Scientist: The target is a thioesterase from Alphaproteobacteria: MKPPAWRQDRAVYPFSCAIQTRYMDEDSLGHINNISVAAYYDEARSRFSRHVFAKVDPDEMTRIVTADSRVTYLAEVFHKDDVEVCTGILRIGTASYEIGQAMYQDGRCVGICTTTFVQATPAGSSPLSASLKAVLQDMIIHAPPVLARGAPV

The starting design is an 85-residue minibinder: GERFYLLRLTEGGVTIKTIDGDNPGRTTTRSANLSDIKDPALKAEFERLLEELEALVADPAKIDEDAVAAAAEKLLPVIEAIQAE

Backbone model:
């Protein structure tokens, strides 16, 4: 299932950061290589996670691991300007949450990334704390709401 | 009485708030997400209807309000069946 178009809309995201592109990240075709693009998403996720955990009780610090990450490439990325990576929460589960990201260069969405984080212990996954869920809930992204009038009843 | 639907799409999901136009303080809210659905038949039906709704609202300048309301009305009983799961 391909991601919905609203994921490309910068306005839906509550968090953003700029990441500098580097000449050494280019491939032989003059584009930022796909591994480096994925690393830019990862750096942005790290910054987002620090932002999130700054708001969570310190005694609730637990191990969060990446279970899955999927990059969708929509346009080429060039070494000419920074990229902007916007980040928000797609879904909150019992022991996991999904992060949605969009990357922009020159005001154009060049791709999106979806990542699943799982809270893990040596005994397996563990439920997210109420404090963490509350912080994540404030950052859920969604399409702009639509109001529609039904037939009279 | 008039009925209104306030729809909010998420990744793989939707929240539908039904508003009684004669008494706007009387509302109900239903939501579902593909990742939470266990029954394969309900999951397939929800996915089909969700994709239809996503297409109807993809271009804000071309939204057909009657079609969106009809899509919401199809989704609500499916979401209720999922929540009974």
């Amino acid at each position: 299932m391909k991601p919905p178009a609203w994921r490309q809309d910068r306005a839906v995201y509550p968090f953003s950061c700029a990441i500098q592109t580097r000449y050494m990240d280019e491939d032989s075709l003059g584009h930022i290589n796909n591994i480096s693009v994925a690393a830019y998403y990862d750096e942005a996720r790290s910054r987002f996670s620090r932002h999130v955990f700054a708001k969570v009780d310190p005694d609730e610090m637990t191990r969060i691991v990446t279970a899955d990450s999927r990059v969708t490439y929509l346009a080429e990325v060039f070494h000419k300007d920074d990229v902007e990576v916007c980040t928000g929460i797609l879904r909150i589960g019992t022991a996991s949450y999904e992060i949605g990201q969009a990357m922009y260069q020159d005001g154009r969405c060049v791709g999106i990334c979806t990542t699943t984080f799982v809270q893990a212990t040596p005994a397996g996954s563990s439920p997210l704390s109420a404090s963490l869920k509350a912080v994540l809930q404030d950052m859920i992204i969604h399409a702009p709401p639509v109001l529609a009038r039904g037939a009279p009843v | 009485g008039e009925r209104f639907y306030l729809l909010r799409l998420t990744e793989g999901g939707v929240t539908i708030k039904t508003i009684d136009g004669d008494n706007p303080g009387r509302t109900t809210t239903r939501s579902a997400n593909l990742s939470d659905i266990k029954d394969p038949a309900l999951k397939a039906e929800f996915e089909r209807l969700l994709e239809e709704l996503e297409a109807l609202v993809a271009d804000p300048a071309k939204i057909d309000e009657d079609a969106v309301a009809a899509a919401a009305e199809k989704l609500l009983p499916v979401i209720e069946a999922i929540q009974a799961e």

Where do they meet?

Colleague: All structures and binding effects here are computed predictions, with no laboratory measurement behind them. The binder's first strand makes backbone hydrogen bonds along the target's C-terminal stretch, from Ala143 onward. Binder Val57, Ile63 and Val68 cover target Val146 and Ala148, while binder loops reach target Arg7, Leu90 and Arg91. Each variant modifies, and is compared with, the working design, meaning the best binder so far.

Scientist: What happens with phenylalanine in place of Gly1 and glutamine in place of Ser35?

Colleague: Predicted binding is weaker. Originally, these loop residues hydrogen-bond to target Val153 and Arg91, respectively. The variant has no reliable pose, so the fate of those bonds is unknown.

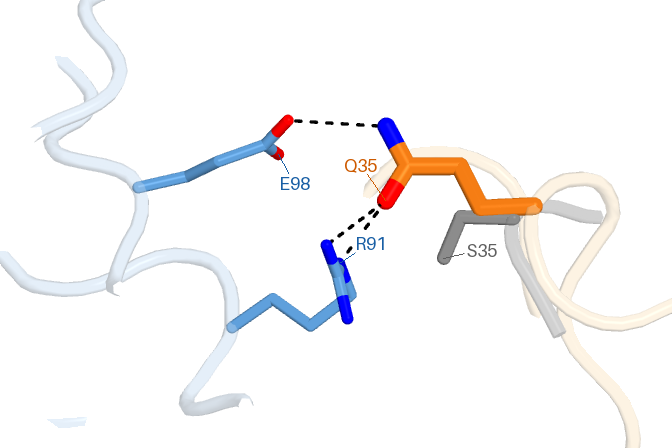
Glutamine in place of Ser35 near target Arg91 and Glu98, with the old side chain gray, the new one orange and target residues blue. These views use one predicted model apiece and draw its polar contacts as dashes; a bond that most other predictions lack is treated as absent in the text.

Scientist: And serine in place of Glu51, with isoleucine in place of Glu54?

Colleague: That variant is far less likely to bind, by the model. In the binder's first helix, Glu51 has no stable target partner and Glu54 only grazes target Pro4. Such sparse contacts don't explain the drop, and the new pose is uncertain.

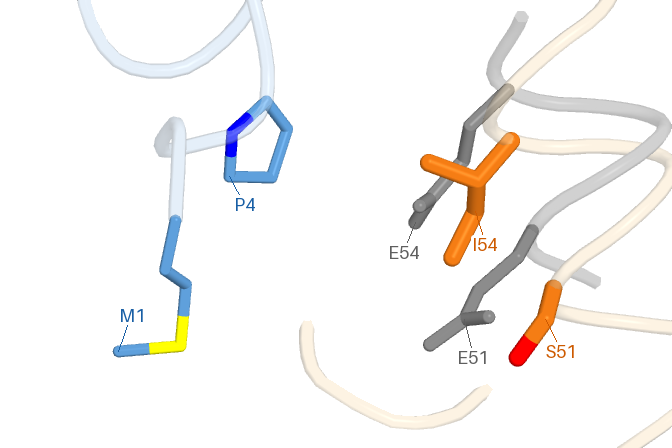
Isoleucine in place of Glu54 and serine in place of Glu51, with target Met1 and Pro4.

Scientist: What about tryptophan in place of Phe4 and arginine in place of Ser35?

Colleague: Predicted binding is about the same, so neither is kept. On the binder's first strand, Phe4 rests against target Arg149, and the larger tryptophan also reaches Leu147 and Ala148. Binder Arg35 forms a salt bridge with target Glu98, but puts a positive charge beside target Arg91, serine's former partner. Gains and costs may cancel.

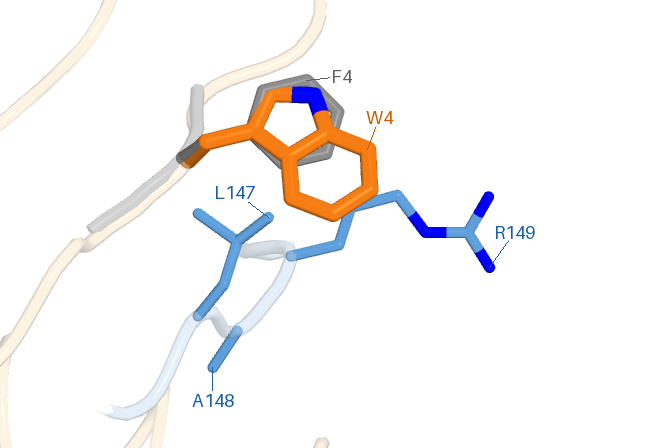
Tryptophan in place of Phe4, beside target Leu147, Ala148 and Arg149.

Scientist: Suppose we have isoleucine in place of Phe4 and tryptophan in place of Arg8?

Colleague: The pair is expected to reduce affinity. Both alter the pairing strand, where the original side chains lie against target Arg149 and His142, respectively. Without a dependable pose, I can't say which contact suffers.

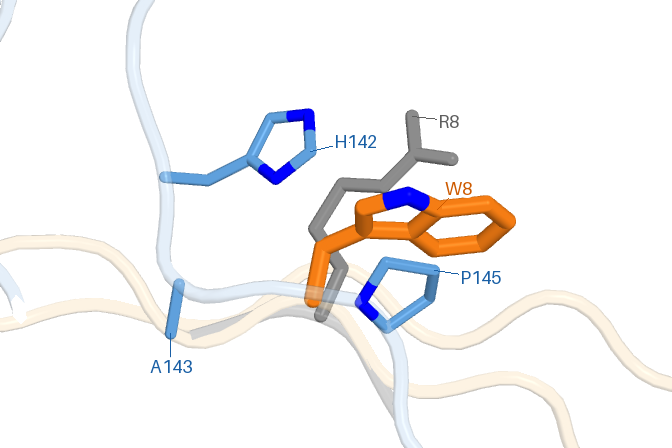
Tryptophan in place of Arg8, near target His142, Ala143 and Pro145.

Scientist: How about asparagine in place of Thr10 and serine in place of Glu65?

Colleague: This underperforms in silico. Binder Thr10 brushes target Trp6, Ile141 and His142. Glu65, in the binder's second helix, lies against target Ala148 and Arg149 and hydrogen-bonds to the latter's backbone. The variant can't be placed with confidence, and either substitution could be responsible.

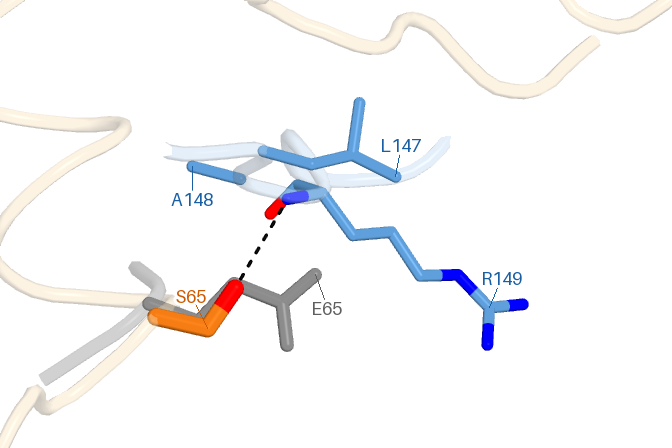
Serine in place of Glu65, with target Leu147, Ala148 and Arg149.

Scientist: What about valine in place of Leu7 and aspartate in place of Glu54?

Colleague: Predicted binding is stronger, and this becomes the working design. Valine, a good strand former, keeps the backbone bond to target Val146. The shorter aspartate settles against target Pro4 and Ala5 and hydrogen-bonds to Ala5's backbone, plausibly because exposed amides at a helix's start welcome a carboxylate. Binder Leu9 also gains contact with target Trp6, while binder Glu11 leaves Pro4. The substitutions' separate contributions are unresolved.

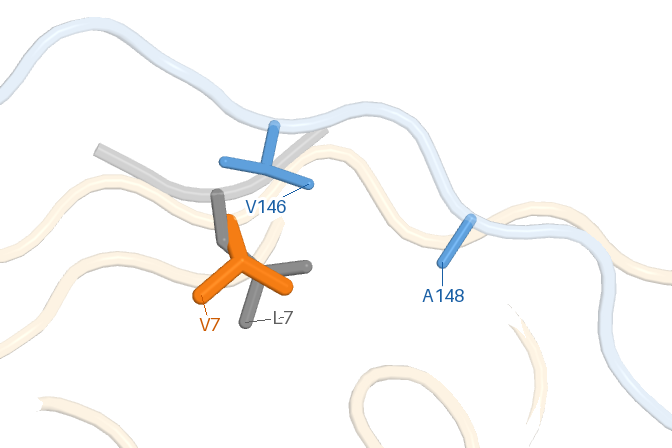
Valine in place of Leu7, beside target Val146 and Ala148.

Scientist: And tryptophan in place of Phe4, now with leucine in place of Glu11?

Colleague: It is far inferior by the score. Tryptophan again broadens its packing, though binder Glu65 stops resting on target Arg149. Leucine, in the loop after the strand, keeps contact with target Leu90 and bonds through its backbone to target Arg91, but loses the salt bridge to target Arg7. Removing a polar group there may be costly, though neither substitution appears alone.

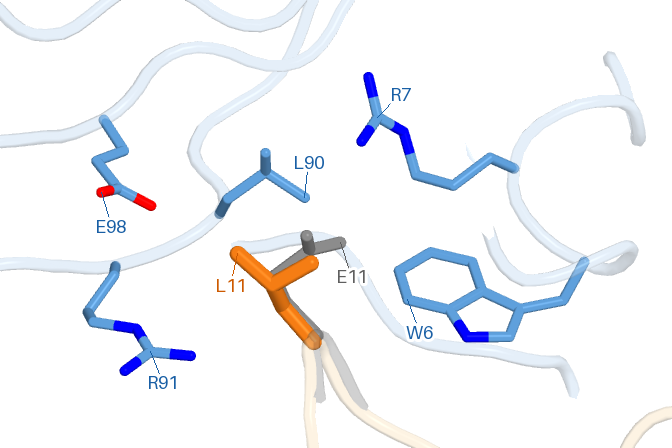
Leucine in place of Glu11, among target Arg7, Leu90, Arg91 and Glu98.

Scientist: What comes of methionine in place of Arg8 and serine in place of Glu65?

Colleague: They are expected to enhance affinity, and both join the working design. Methionine lies against target His142 and Pro145 as arginine does, and an uncharged chain may suit those rings better. Serine trades glutamate's packing for a hydrogen bond to target Arg149's backbone. Since it also appears in the unfavorable variant with binder Asn10, serine doesn't guarantee a gain.

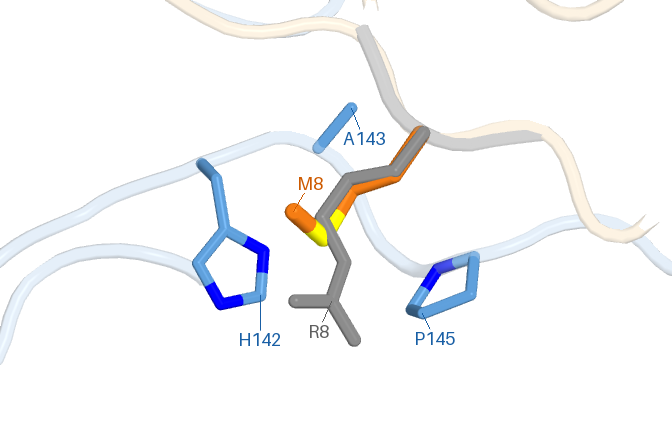
Methionine in place of Arg8, near target His142, Ala143 and Pro145.

Scientist: How about glutamine in place of Phe4 and tyrosine in place of Val68?

Colleague: The variant is less likely to bind, by the model. Glutamine touches target Leu147 as well as Arg149, and tyrosine, on the second helix, still covers target Val146 and Ala148. However, binder Gly1, Tyr5 and Val57 lose their respective contacts with target Val153, Gly150 and Val146. The added bulk may displace its neighbors, though losing phenylalanine could also matter.

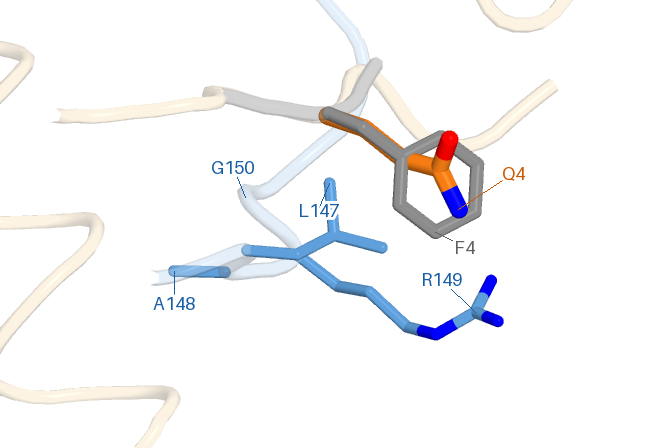
Glutamine in place of Phe4, alongside target Leu147 through Gly150.

Scientist: And serine in place of Arg3, with glutamate in place of Asn33?

Colleague: Predicted binding is weaker. Serine preserves the backbone bond to target Gly150 but lacks arginine's packing against target Val153. On the binder's third strand, Asn33 skims target Arg91, whereas glutamate finds no lasting partner despite its complementary charge. Packing against target Ala5 and Trp6 also loosens, which may contribute.

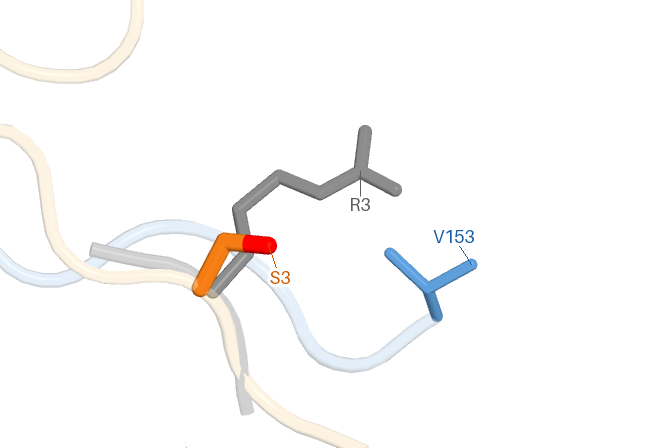
Serine in place of Arg3, near target Val153.

Scientist: What about proline in place of Thr10 and lysine in place of Gln83?

Colleague: They are expected to reduce affinity greatly. Binder Thr10 lightly touches target Trp6 and His142, while Gln83, in the binder's second helix, makes no persistent contact. Proline lacks an amide hydrogen and could distort the pairing strand, but no trustworthy pose supports that inference.

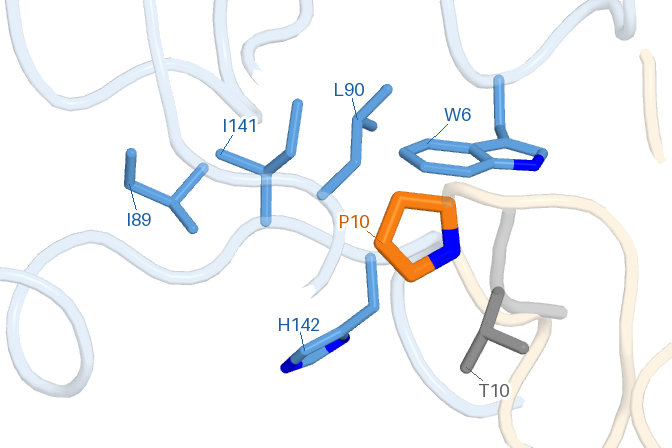
Proline in place of Thr10, laid onto the working design's pose near target Trp6, Ile141 and His142.

Scientist: Suppose it's tyrosine in place of Val7 and aspartate in place of Glu11?

Colleague: That underperforms badly in silico. Tyrosine keeps the backbone bond to target Val146 and adds packing there. Aspartate retains glutamate's contacts with target Arg7 and Leu90, and its proximity to the like-charged Glu98. Binder Glu2 stops packing against target Arg149, but these contacts hardly account for so large a drop.

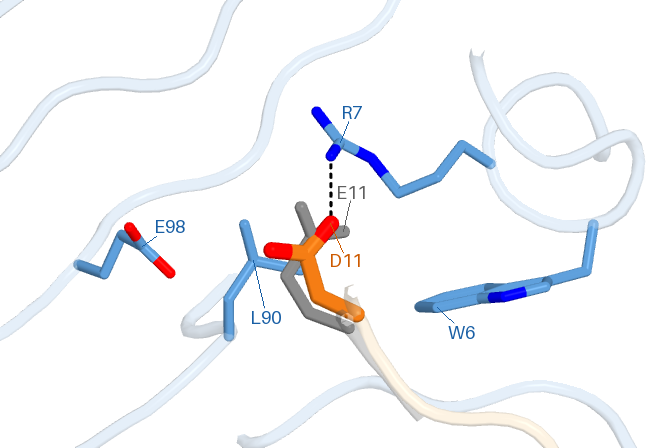
Aspartate in place of Glu11, among target Trp6, Arg7, Leu90 and Glu98.

Scientist: What about leucine in place of Val7 and glutamate in place of Asp54, as at the start?

Colleague: Predicted binding is much weaker. The backbone bond to target Val146 survives, but glutamate loses aspartate's hold on target Pro4 and Ala5, and binder Leu9 leaves target Trp6. New packing by binder Thr10 and Glu11 apparently can't compensate.

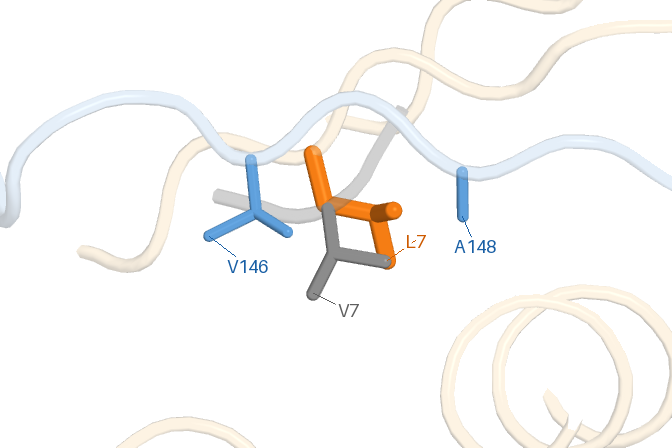
Leucine in place of Val7, beside target Val146 and Ala148.

Scientist: And glutamate in place of Asp54, with aspartate in place of Ser35?

Colleague: It is inferior by the score. Serine's hydrogen bond to target Arg91 gives way to salt bridges from binder Asp35 and Asp36, although Asp35 sits near negatively charged target Glu98. Position 54 again loses its contacts, and binder Leu9 again leaves target Trp6. The repetition suggests that aspartate's shorter reach matters at 54.

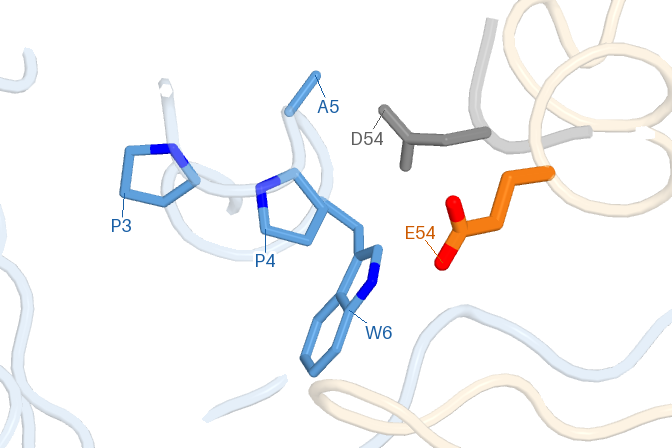
Glutamate in place of Asp54, near target Pro4, Ala5 and Trp6.

Scientist: What happens with tyrosine in place of Gly1 and histidine in place of Glu11?

Colleague: This outperforms the working design in silico and replaces it. Tyrosine gives up the backbone bond to target Val153, only brushing it and Pro152. Histidine loses the salt bridge to target Arg7 but stays against Leu90 and hydrogen-bonds to Glu98. Turning charge repulsion into a hydrogen bond is a plausible reason, though tyrosine's share is unknown.

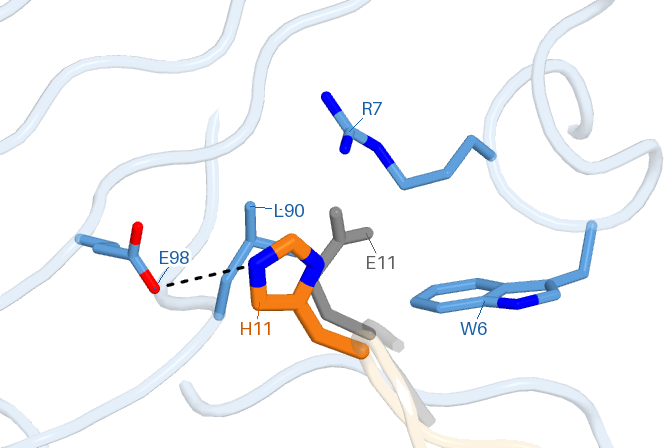
Histidine in place of Glu11, among target Trp6, Arg7, Leu90 and Glu98.

Scientist: How about tyrosine in place of Met8 and glutamine in place of His11?

Colleague: The variant is far less likely to bind, by the model. Tyrosine keeps methionine's contacts with target His142 and Pro145. Glutamine touches target Pro4 and Leu90, but hydrogen-bonds to Arg7 instead of Glu98. Binder Asp54 loses its Pro4 contact and Ala5 bond, and binder Leu9 leaves target Trp6. Those losses may outweigh new packing around target Arg91.

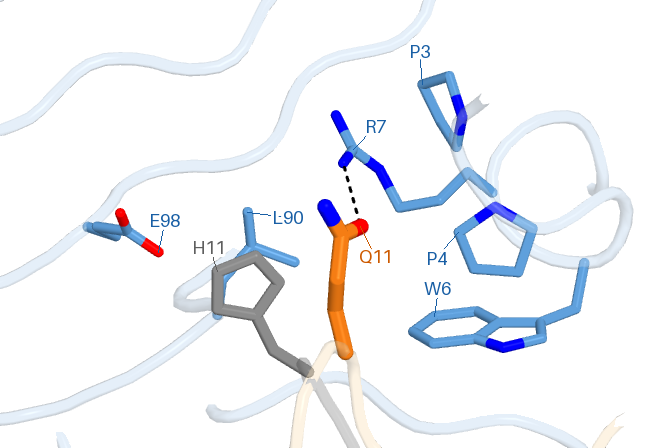
Glutamine in place of His11, among target Pro4, Arg7, Leu90 and Glu98.

Scientist: Which design comes out best overall?

Colleague: The working design carrying Tyr1, Val7, Met8, His11, Asp54 and Ser65: YERFYLVMLTHGGVTIKTIDGDNPGRTTTRSANLSDIKDPALKAEFERLLEELDALVADPAKIDSDAVAAAAEKLLPVIEAIQAE

Its predicted binding is far stronger than the starting design's, and its interface is modelled with confidence.

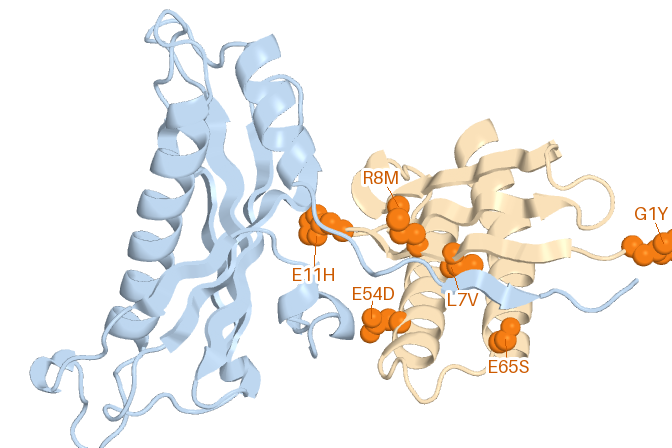
The whole final complex, with the target pale blue, the binder pale orange and side chains that differ from the start as orange spheres.

Scientist: So what does this target want from a binder?

Colleague: The predictions favor a strand whose residues 3, 5, 7 and 9 pair with the target's C-terminal backbone. Hydrophobic side chains flank it: binder Phe4, Leu6 and Met8 lie along target Arg149, Leu147, Pro145 and His142, while binder Val57, Ile63 and Val68 cover target Val146 and Ala148.

They also favor compact valine at 7 and well-placed polar groups: aspartate at 54 for target Ala5's backbone, histidine at 11 for target Leu90 and Glu98, and, alongside Met8, serine at 65 for target Arg149's backbone.

They disfavor variants with proline in the pairing strand, tyrosine at 7 or 68, large aromatics at 8, glutamate or isoleucine at 54, or leucine, aspartate or glutamine at 11. Because the substitutions come in pairs, each preference is an inference. Extra packing or a new salt bridge doesn't ensure stronger predicted binding, especially when contacts with target Pro4, Ala5 and Trp6 are lost in exchange.